# Shaping a nanobody against a bacterial glyoxalase

Our target is a glyoxalase from the Propionibacteriaceae, possibly just one domain of the protein. The site we are looking at spans helices, strands and the loops around them.

Here is the target: MRISMTFDCADARAQARFWATALDYEEAPPPEGWTNWDDWLRDNDVPETEWNDGAWLRDPEGVRPAISFLKVPEPKTAKNRIHIDLQVSGGRHLADPEGNEFCVA

And here is our starting nanobody: QVQLQESGGGLVQAGGSLRLSCTTSGFTLLYFNQSWFRQAPGEEREFVGAIGFIDGNTDYADSVKGRFTISRDNAKNTFYLQMNSLKTEDTAVYYCAKNRSFGSIDNPGDVEYWGQGTQVTVSS

In silico complex, binder last:
């Protein structure tokens, strides 16, 4: 069994950049035959206004779950019912660029 | 707002062809799985076929395989069901659906949003 996570968001690429740094994840590669996501999206006739509406991260070691970020029209209106805890020395309550709460412990 | 609206349904003779369209808004087709289901009177919705996010792999119910084809036009935010060699058993209300990007494509419970449905009637 494999686990993956999806963040519903307003700006998928901005969210992915934040979480890639926070988790030390990397961008998942585009489908075989392309070197970057923009070229793949262009070749599939996706309007440029939608190119930032999806982003995909992977663990470089292949151990931790893949993470997807997908634009949705609904804004965040309440506290998260699930949060991520990053285990480090000392702890803090933080929020990502779209206000999803998480802890660094 | 995510919206899906089917069009192209109607009356067709057995052996004929029909193309259904699902016009969408509020999401990018390529980032999600999409599917078609159908429902005959008194029956549950049954899976017809699906197209996978990103890679575009398709899967079809055995009853329609070889006769029906799903495709997408990302520039128009529209996906299609091409139905060929229609049979009276294909008579149903057809629904387009948006699935999540990693869910099962053949289970109605994994559909995130449904269209309103369009009637297809195949006469003998």

The target's helices present Trp37, Trp40, Leu41 and Glu50, its strands Gly54, Trp56 and Leu70, and its loops Val46, Asp53 and Pro73, among others. Numbering runs sequentially along each chain, with no antibody scheme.

Every structure and every change in binding here is computed, and none is measured. We compare each variant with the template, meaning the best design so far.

## 1. L30Y/F32V/F102Y

We begin with two replacements in the binder's first binding loop, CDR1, and one in CDR3. The starting design has no reliable placement on the target, so we cannot say what the old residues touch. Predicted binding with L30Y/F32V/F102Y worsens. The variant cannot be placed reliably either, leaving no contacts to explain why.

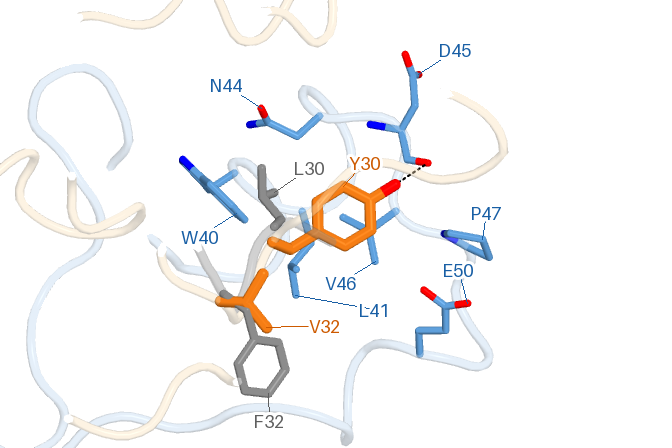
L30Y/F32V is shown with old side chains in gray, new ones in orange, and target residues including Trp40, Val46 and Glu50 in blue. Here and below, any dashes link polar atoms that lie close in one sampled model; a bond that most other predictions lack is treated as absent in the text.

## 2. Y31K/F53V

Next, binder Tyr31 in CDR1 and Phe53 in CDR2, whose partners are unknown, become lysine and valine. On the matter of Y31K/F53V, modelled binding suffers. Two aromatic rings are gone, but the pose is too uncertain to tell us whether that matters.

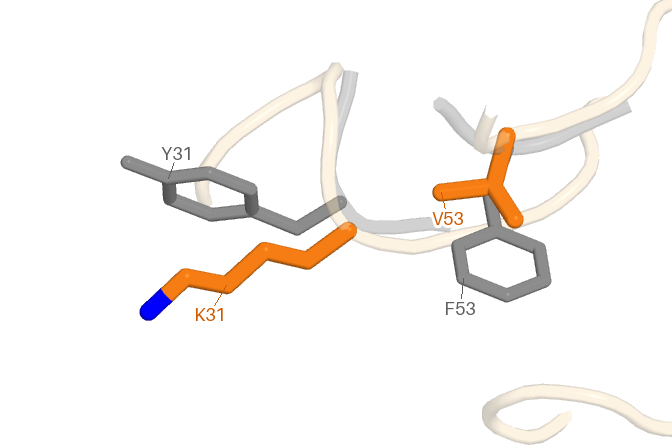
Y31K/F53V is shown with the old binder laid onto the new pose and no target residue near enough to draw.

## 3. G26S/F53L/I54L

Here binder Gly26 in CDR1 becomes serine, while Phe53 and Ile54 in CDR2 become leucines. None has contacts we can trust. Following G26S/F53L/I54L, the nanobody is expected to bind less tightly. Its placement stays unresolved, and so does the cause.

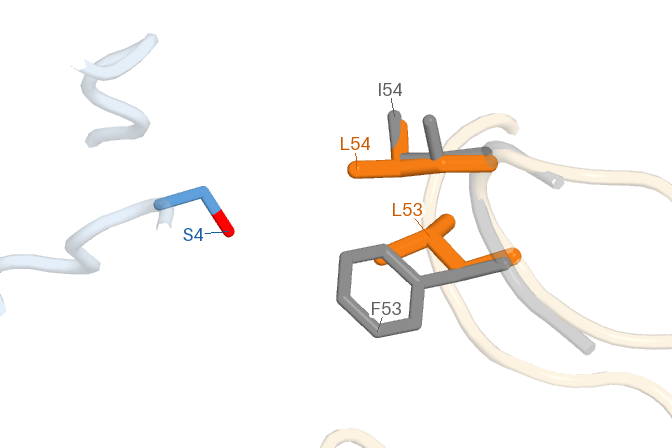
F53L/I54L appears with target Ser4, the old binder laid onto the new pose.

## 4. T28K/Y31H

Still without a dependable pose, we see binder Thr28 and Tyr31 in CDR1 become lysine and histidine. Computed binding with T28K/Y31H weakens. Again there is no clear interface to interpret, and the starting design remains our template.

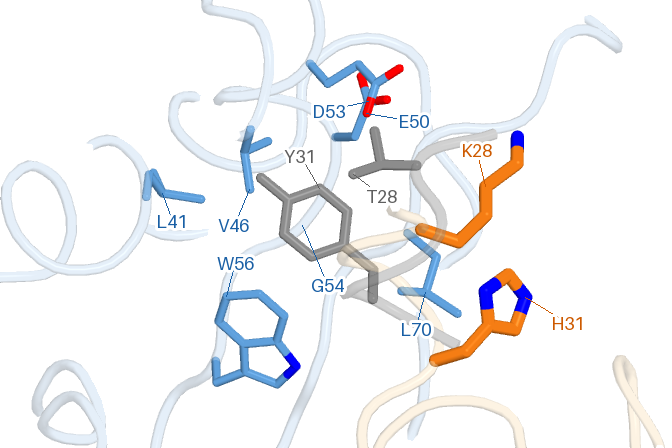
T28K/Y31H is drawn with target residues including Glu50, Asp53 and Trp56.

## 5. L30V

Now binder Leu30 in CDR1, also without known partners, becomes valine, one carbon smaller. As for L30V, predicted binding improves greatly, and this becomes the template.

The nanobody now takes a well-defined pose, with Val30 against target Trp40 and Val46. Valine is compact and branches close to the backbone, so it plausibly fits this hydrophobic patch while letting the rest of the loop approach. Leucine, or the tyrosine in variant 1, may be too bulky for that.

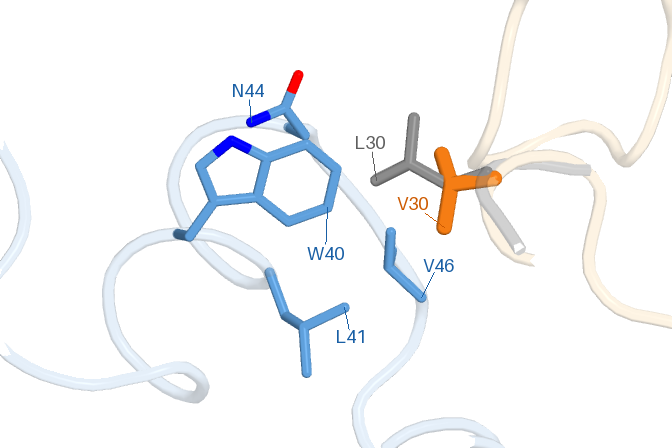
L30V is shown beside target Trp40, Leu41, Asn44 and Val46.

## 6. Y31F/F102N/N107D

Binder Tyr31 lies against target Leu41, Asp53, Gly54, Trp56 and Leu70, and hydrogen bonds to the backbone of Glu50 and Trp51. In CDR3, Phe102 grazes target Ser4, and Asn107 has no lasting partner. Following Y31F/F102N/N107D, the nanobody is predicted to bind about as tightly as the template, which we keep.

Phe31 preserves the packing without the hydrogen bonds, Asn102 skims target Ser4 and Thr6, and Asp107 stays unengaged. This suggests that the ring at 31 matters more than its hydroxyl, although the replacements could be offsetting one another.

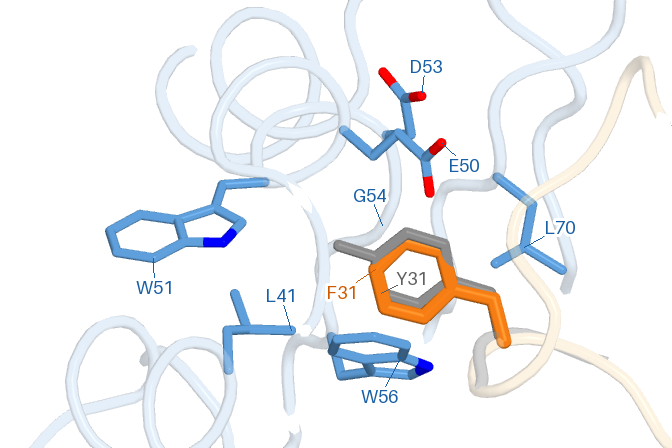
Y31F appears among target residues including Leu41, Glu50, Trp51 and Trp56.

## 7. T28A/I54L

Binder Thr28 touches and hydrogen bonds to target Glu50, while binder Ile54 rests on target Pro31, Trp37, Trp40 and Trp56. Modelled binding with T28A/I54L improves, and we carry both forward.

Ala28 still touches Glu50 but cannot make the side-chain hydrogen bond. Leu54 keeps the tryptophans and lets go of Pro31. Leucine's different branching may suit that aromatic surface, but we cannot separate the two replacements.

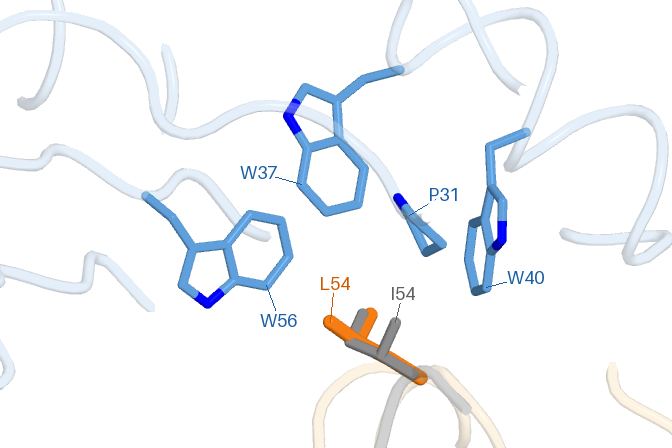
I54L is shown with target Pro31, Trp37, Trp40 and Trp56.

## 8. F32H

Binder Phe32 in CDR1 leans on target Leu70, and here it becomes histidine. On the matter of F32H, predicted binding is essentially unaffected, so the template stays. His32 meets the same leucine, which suggests that a flat ring serves here even when it is smaller and more polar.

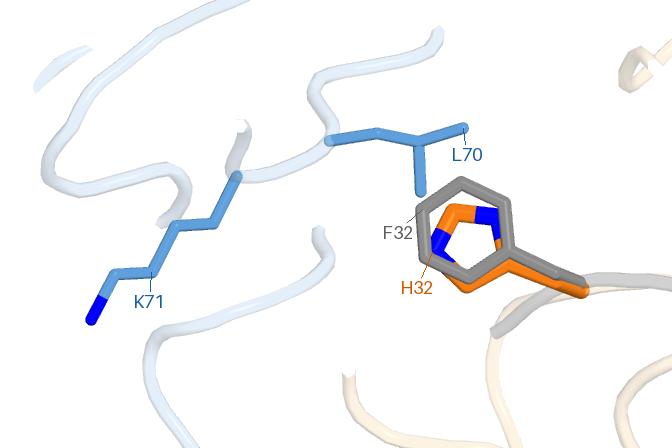
F32H is drawn beside target Leu70 and Lys71.

## 9. A28T/Y31F/S101P

In the template, Ala28 touches target Glu50, and Ser101 in CDR3 has no stable contact. Binder Tyr31 lies on target Asp53, Gly54, Trp56 and Leu70, still bonded to the backbone of Glu50 and Trp51. Following A28T/Y31F/S101P, the nanobody is expected to bind more tightly, and all three enter the template.

The restored Thr28 hydrogen bonds to target Glu50, as does binder framework residue Asn77. Phe31 gives up the backbone bonds and trades target Leu70 for Leu41, while Pro101 reaches Leu70. In CDR2, Phe53 takes over from Leu54 against target Trp56. Proline may also stiffen its loop, but the gain belongs to the whole set.

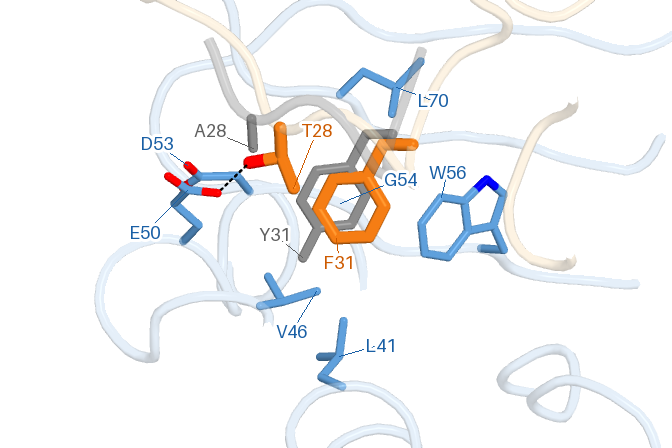
A28T/Y31F appears with target residues including Leu41, Glu50, Trp56 and Leu70.

## 10. T28V/F31L/F53Q

This variant changes binder Thr28, bonded to target Glu50; Phe31, lying on target Leu41, Asp53, Gly54 and Trp56; and Phe53, also on Trp56. Predicted binding with T28V/F31L/F53Q worsens sharply. No reliable pose survives. Removing a hydroxyl and two aromatic rings together probably strips away too much, though we cannot apportion the loss.

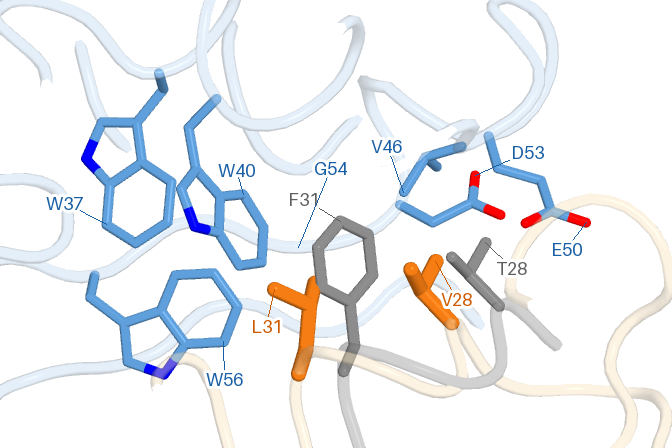
T28V/F31L is shown with target residues including Trp40, Glu50 and Trp56.

## 11. N57K/I105T

Binder Asn57 in CDR2 and Ile105 in CDR3 make no sustained contact with the target. As for N57K/I105T, computed binding is about unchanged, and we keep the template. Neither Lys57 nor Thr105 engages the target, which is probably why the added charge and polarity are tolerated.

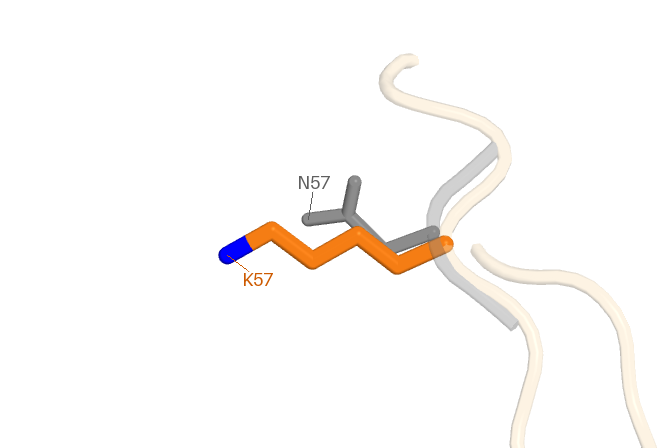
N57K is shown with no target residue close enough to draw.

## 12. F32L

We return to binder Phe32, resting on target Leu70, which this time becomes leucine. Following F32L, the nanobody is predicted to bind far less tightly.

Leu32 still touches Leu70, so the contacts alone do not explain the drop. But recall that histidine is tolerated here on an earlier template. The likely requirement is a flat aromatic ring, which hydrophobicity alone cannot replace.

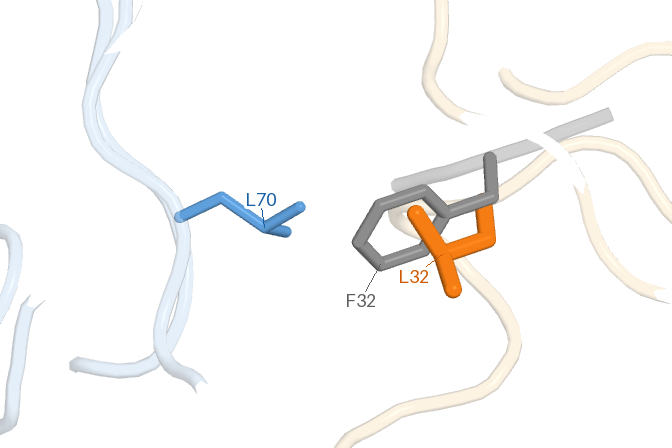
F32L is drawn next to target Leu70.

## 13. G26Q/F102W

Binder Gly26 only brushes target Pro73, and binder Phe102 lightly meets target Ser4, Thr6 and Ser68. Modelled binding with G26Q/F102W worsens greatly.

Gln26 now presses on Pro73, Trp102 touches and hydrogen bonds to Ser4, and binder Thr28 gains a bond to target Asp53. Yet binder Val30, Phe53 and Asn77 lose target Val46, Trp56 and Glu50, respectively. Extra bulk at the edges may shift the nanobody off more valuable central contacts.

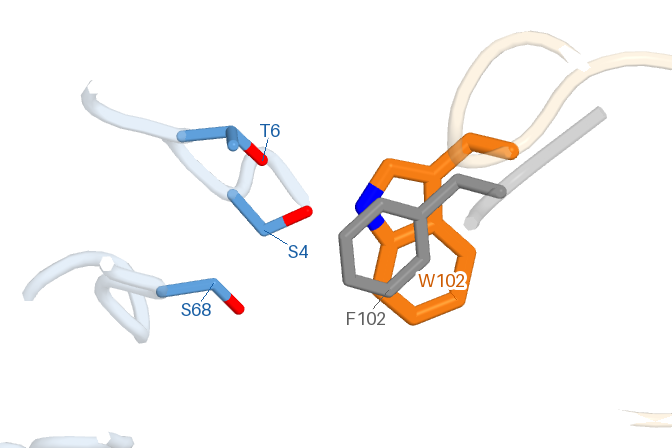
F102W appears with target Ser4, Thr6 and Ser68.

## 14. F32Y/I105T

Binder Phe32, on target Leu70, gains a hydroxyl, while Ile105, with no regular partner, becomes threonine. On the matter of F32Y/I105T, predicted binding improves, and both join the template.

Tyr32 keeps a ring on Leu70, binder Phe31 now reaches that leucine too, and Thr105 remains unengaged. Closer packing around Leu70 may explain the gain, although neither replacement is tested alone.

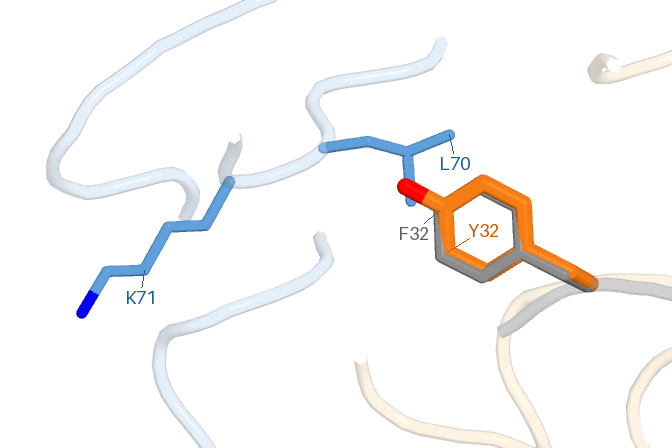
F32Y is shown beside target Leu70 and Lys71.

## 15. G26L/F31L/Y32F

All three replacements fall in CDR1. Gly26 grazes target Pro73, Phe31 nestles among target Leu41, Asp53, Gly54, Trp56 and Leu70, and Tyr32 shares Leu70. Following G26L/F31L/Y32F, the nanobody is expected to bind much more weakly. Its placement becomes uncertain, as in variant 10. Both carry F31L, though the accompanying replacements could also contribute.

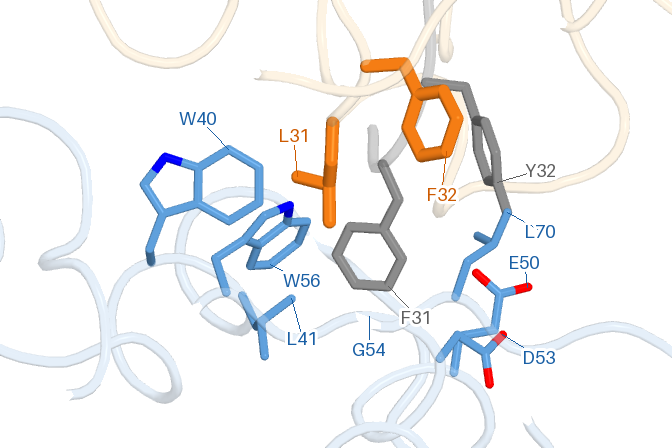
F31L/Y32F is drawn with target residues including Leu41, Trp56 and Leu70.

## 16. F31P/Y113K

Binder Phe31 occupies that same pocket, and Tyr113 in CDR3 hydrogen bonds to target Glu74. Computed binding with F31P/Y113K falls steeply.

We have no trustworthy pose to inspect. Proline removes the aromatic ring and constrains the backbone, which may disrupt CDR1. Lysine could in principle pair with glutamate, but we have no evidence that it does.

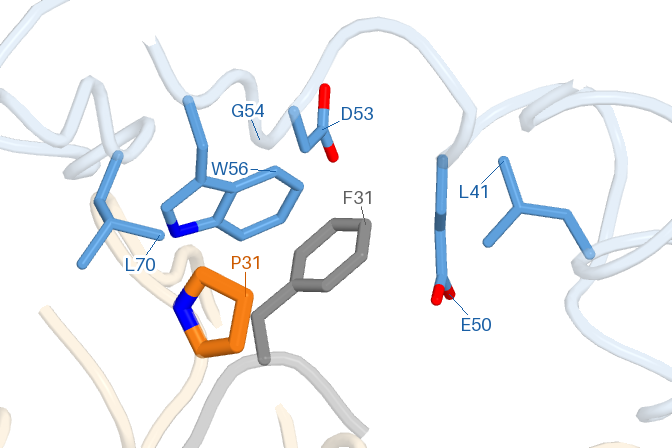
F31P is shown with the variant laid onto the earlier design's pose, near target residues including Leu41, Trp56 and Leu70.

## 17. F31L

Here only binder Phe31 changes, from its seat among target Leu41, Asp53, Gly54, Trp56 and Leu70. As for F31L, predicted binding suffers badly, and the template stands.

Leu31 no longer reaches target Leu41. Binder Leu54 loses a contact it has regained with target Pro31, and a new hydrogen bond from binder Thr28 to target Asp53 does not compensate. We can infer that this pocket needs a broad ring to fill it.

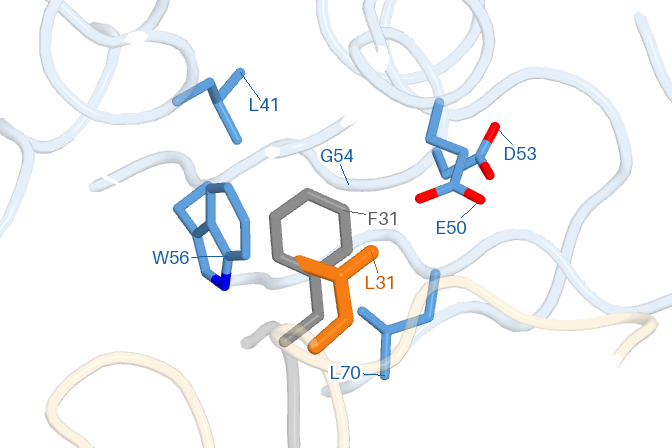
F31L appears among target residues including Leu41, Asp53, Trp56 and Leu70.

## What this target wants

The best design overall is variant 14, carrying L30V/Y31F/F32Y/I54L/S101P/I105T. It has a confidently modelled interface and is predicted to bind far better than the start.

Here is its sequence: QVQLQESGGGLVQAGGSLRLSCTTSGFTLVFYNQSWFRQAPGEEREFVGAIGFLDGNTDYADSVKGRFTISRDNAKNTFYLQMNSLKTEDTAVYYCAKNRPFGSTDNPGDVEYWGQGTQVTVSS

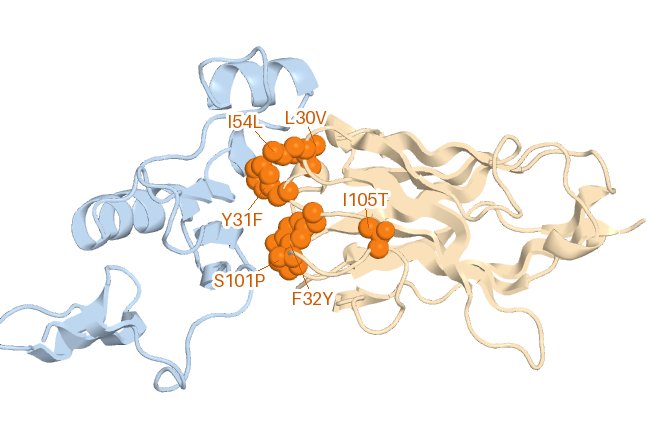
The whole final complex shows the target in pale blue, the binder in pale orange, and side chains that differ from the start as orange spheres.

So what should we take away? The predictions favor an interface centered on CDR1, with a compact valine at binder position 30 against target Trp40 and Val46. They favor phenylalanine or tyrosine at 31, spanning target Leu41, Trp56 and Leu70, and another ring at 32 on Leu70, with tyrosine in the best design.

Around that core, the favored design sets Phe53 on target Trp56, Leu54 on target Pro31, Trp37 and Trp40, and Pro101 on target Leu70. Polar side chains meet the target's glutamates, with Thr28 and Asn77 bonding to Glu50, and Tyr113 to Glu74. The binder's framework also places Val2 on target Pro73, and bonds Asn74 and Ala75 to the backbone of target Asn44 and Asp45.

The predictions argue against leucine at binder positions 30, 31 or 32, and against enlarging 26 and 102 together, while 57 and 105 appear tolerant. Above all, they favor matching the shape of each hydrophobic patch, with a small branched side chain at 30 and flat rings at 31 and 32.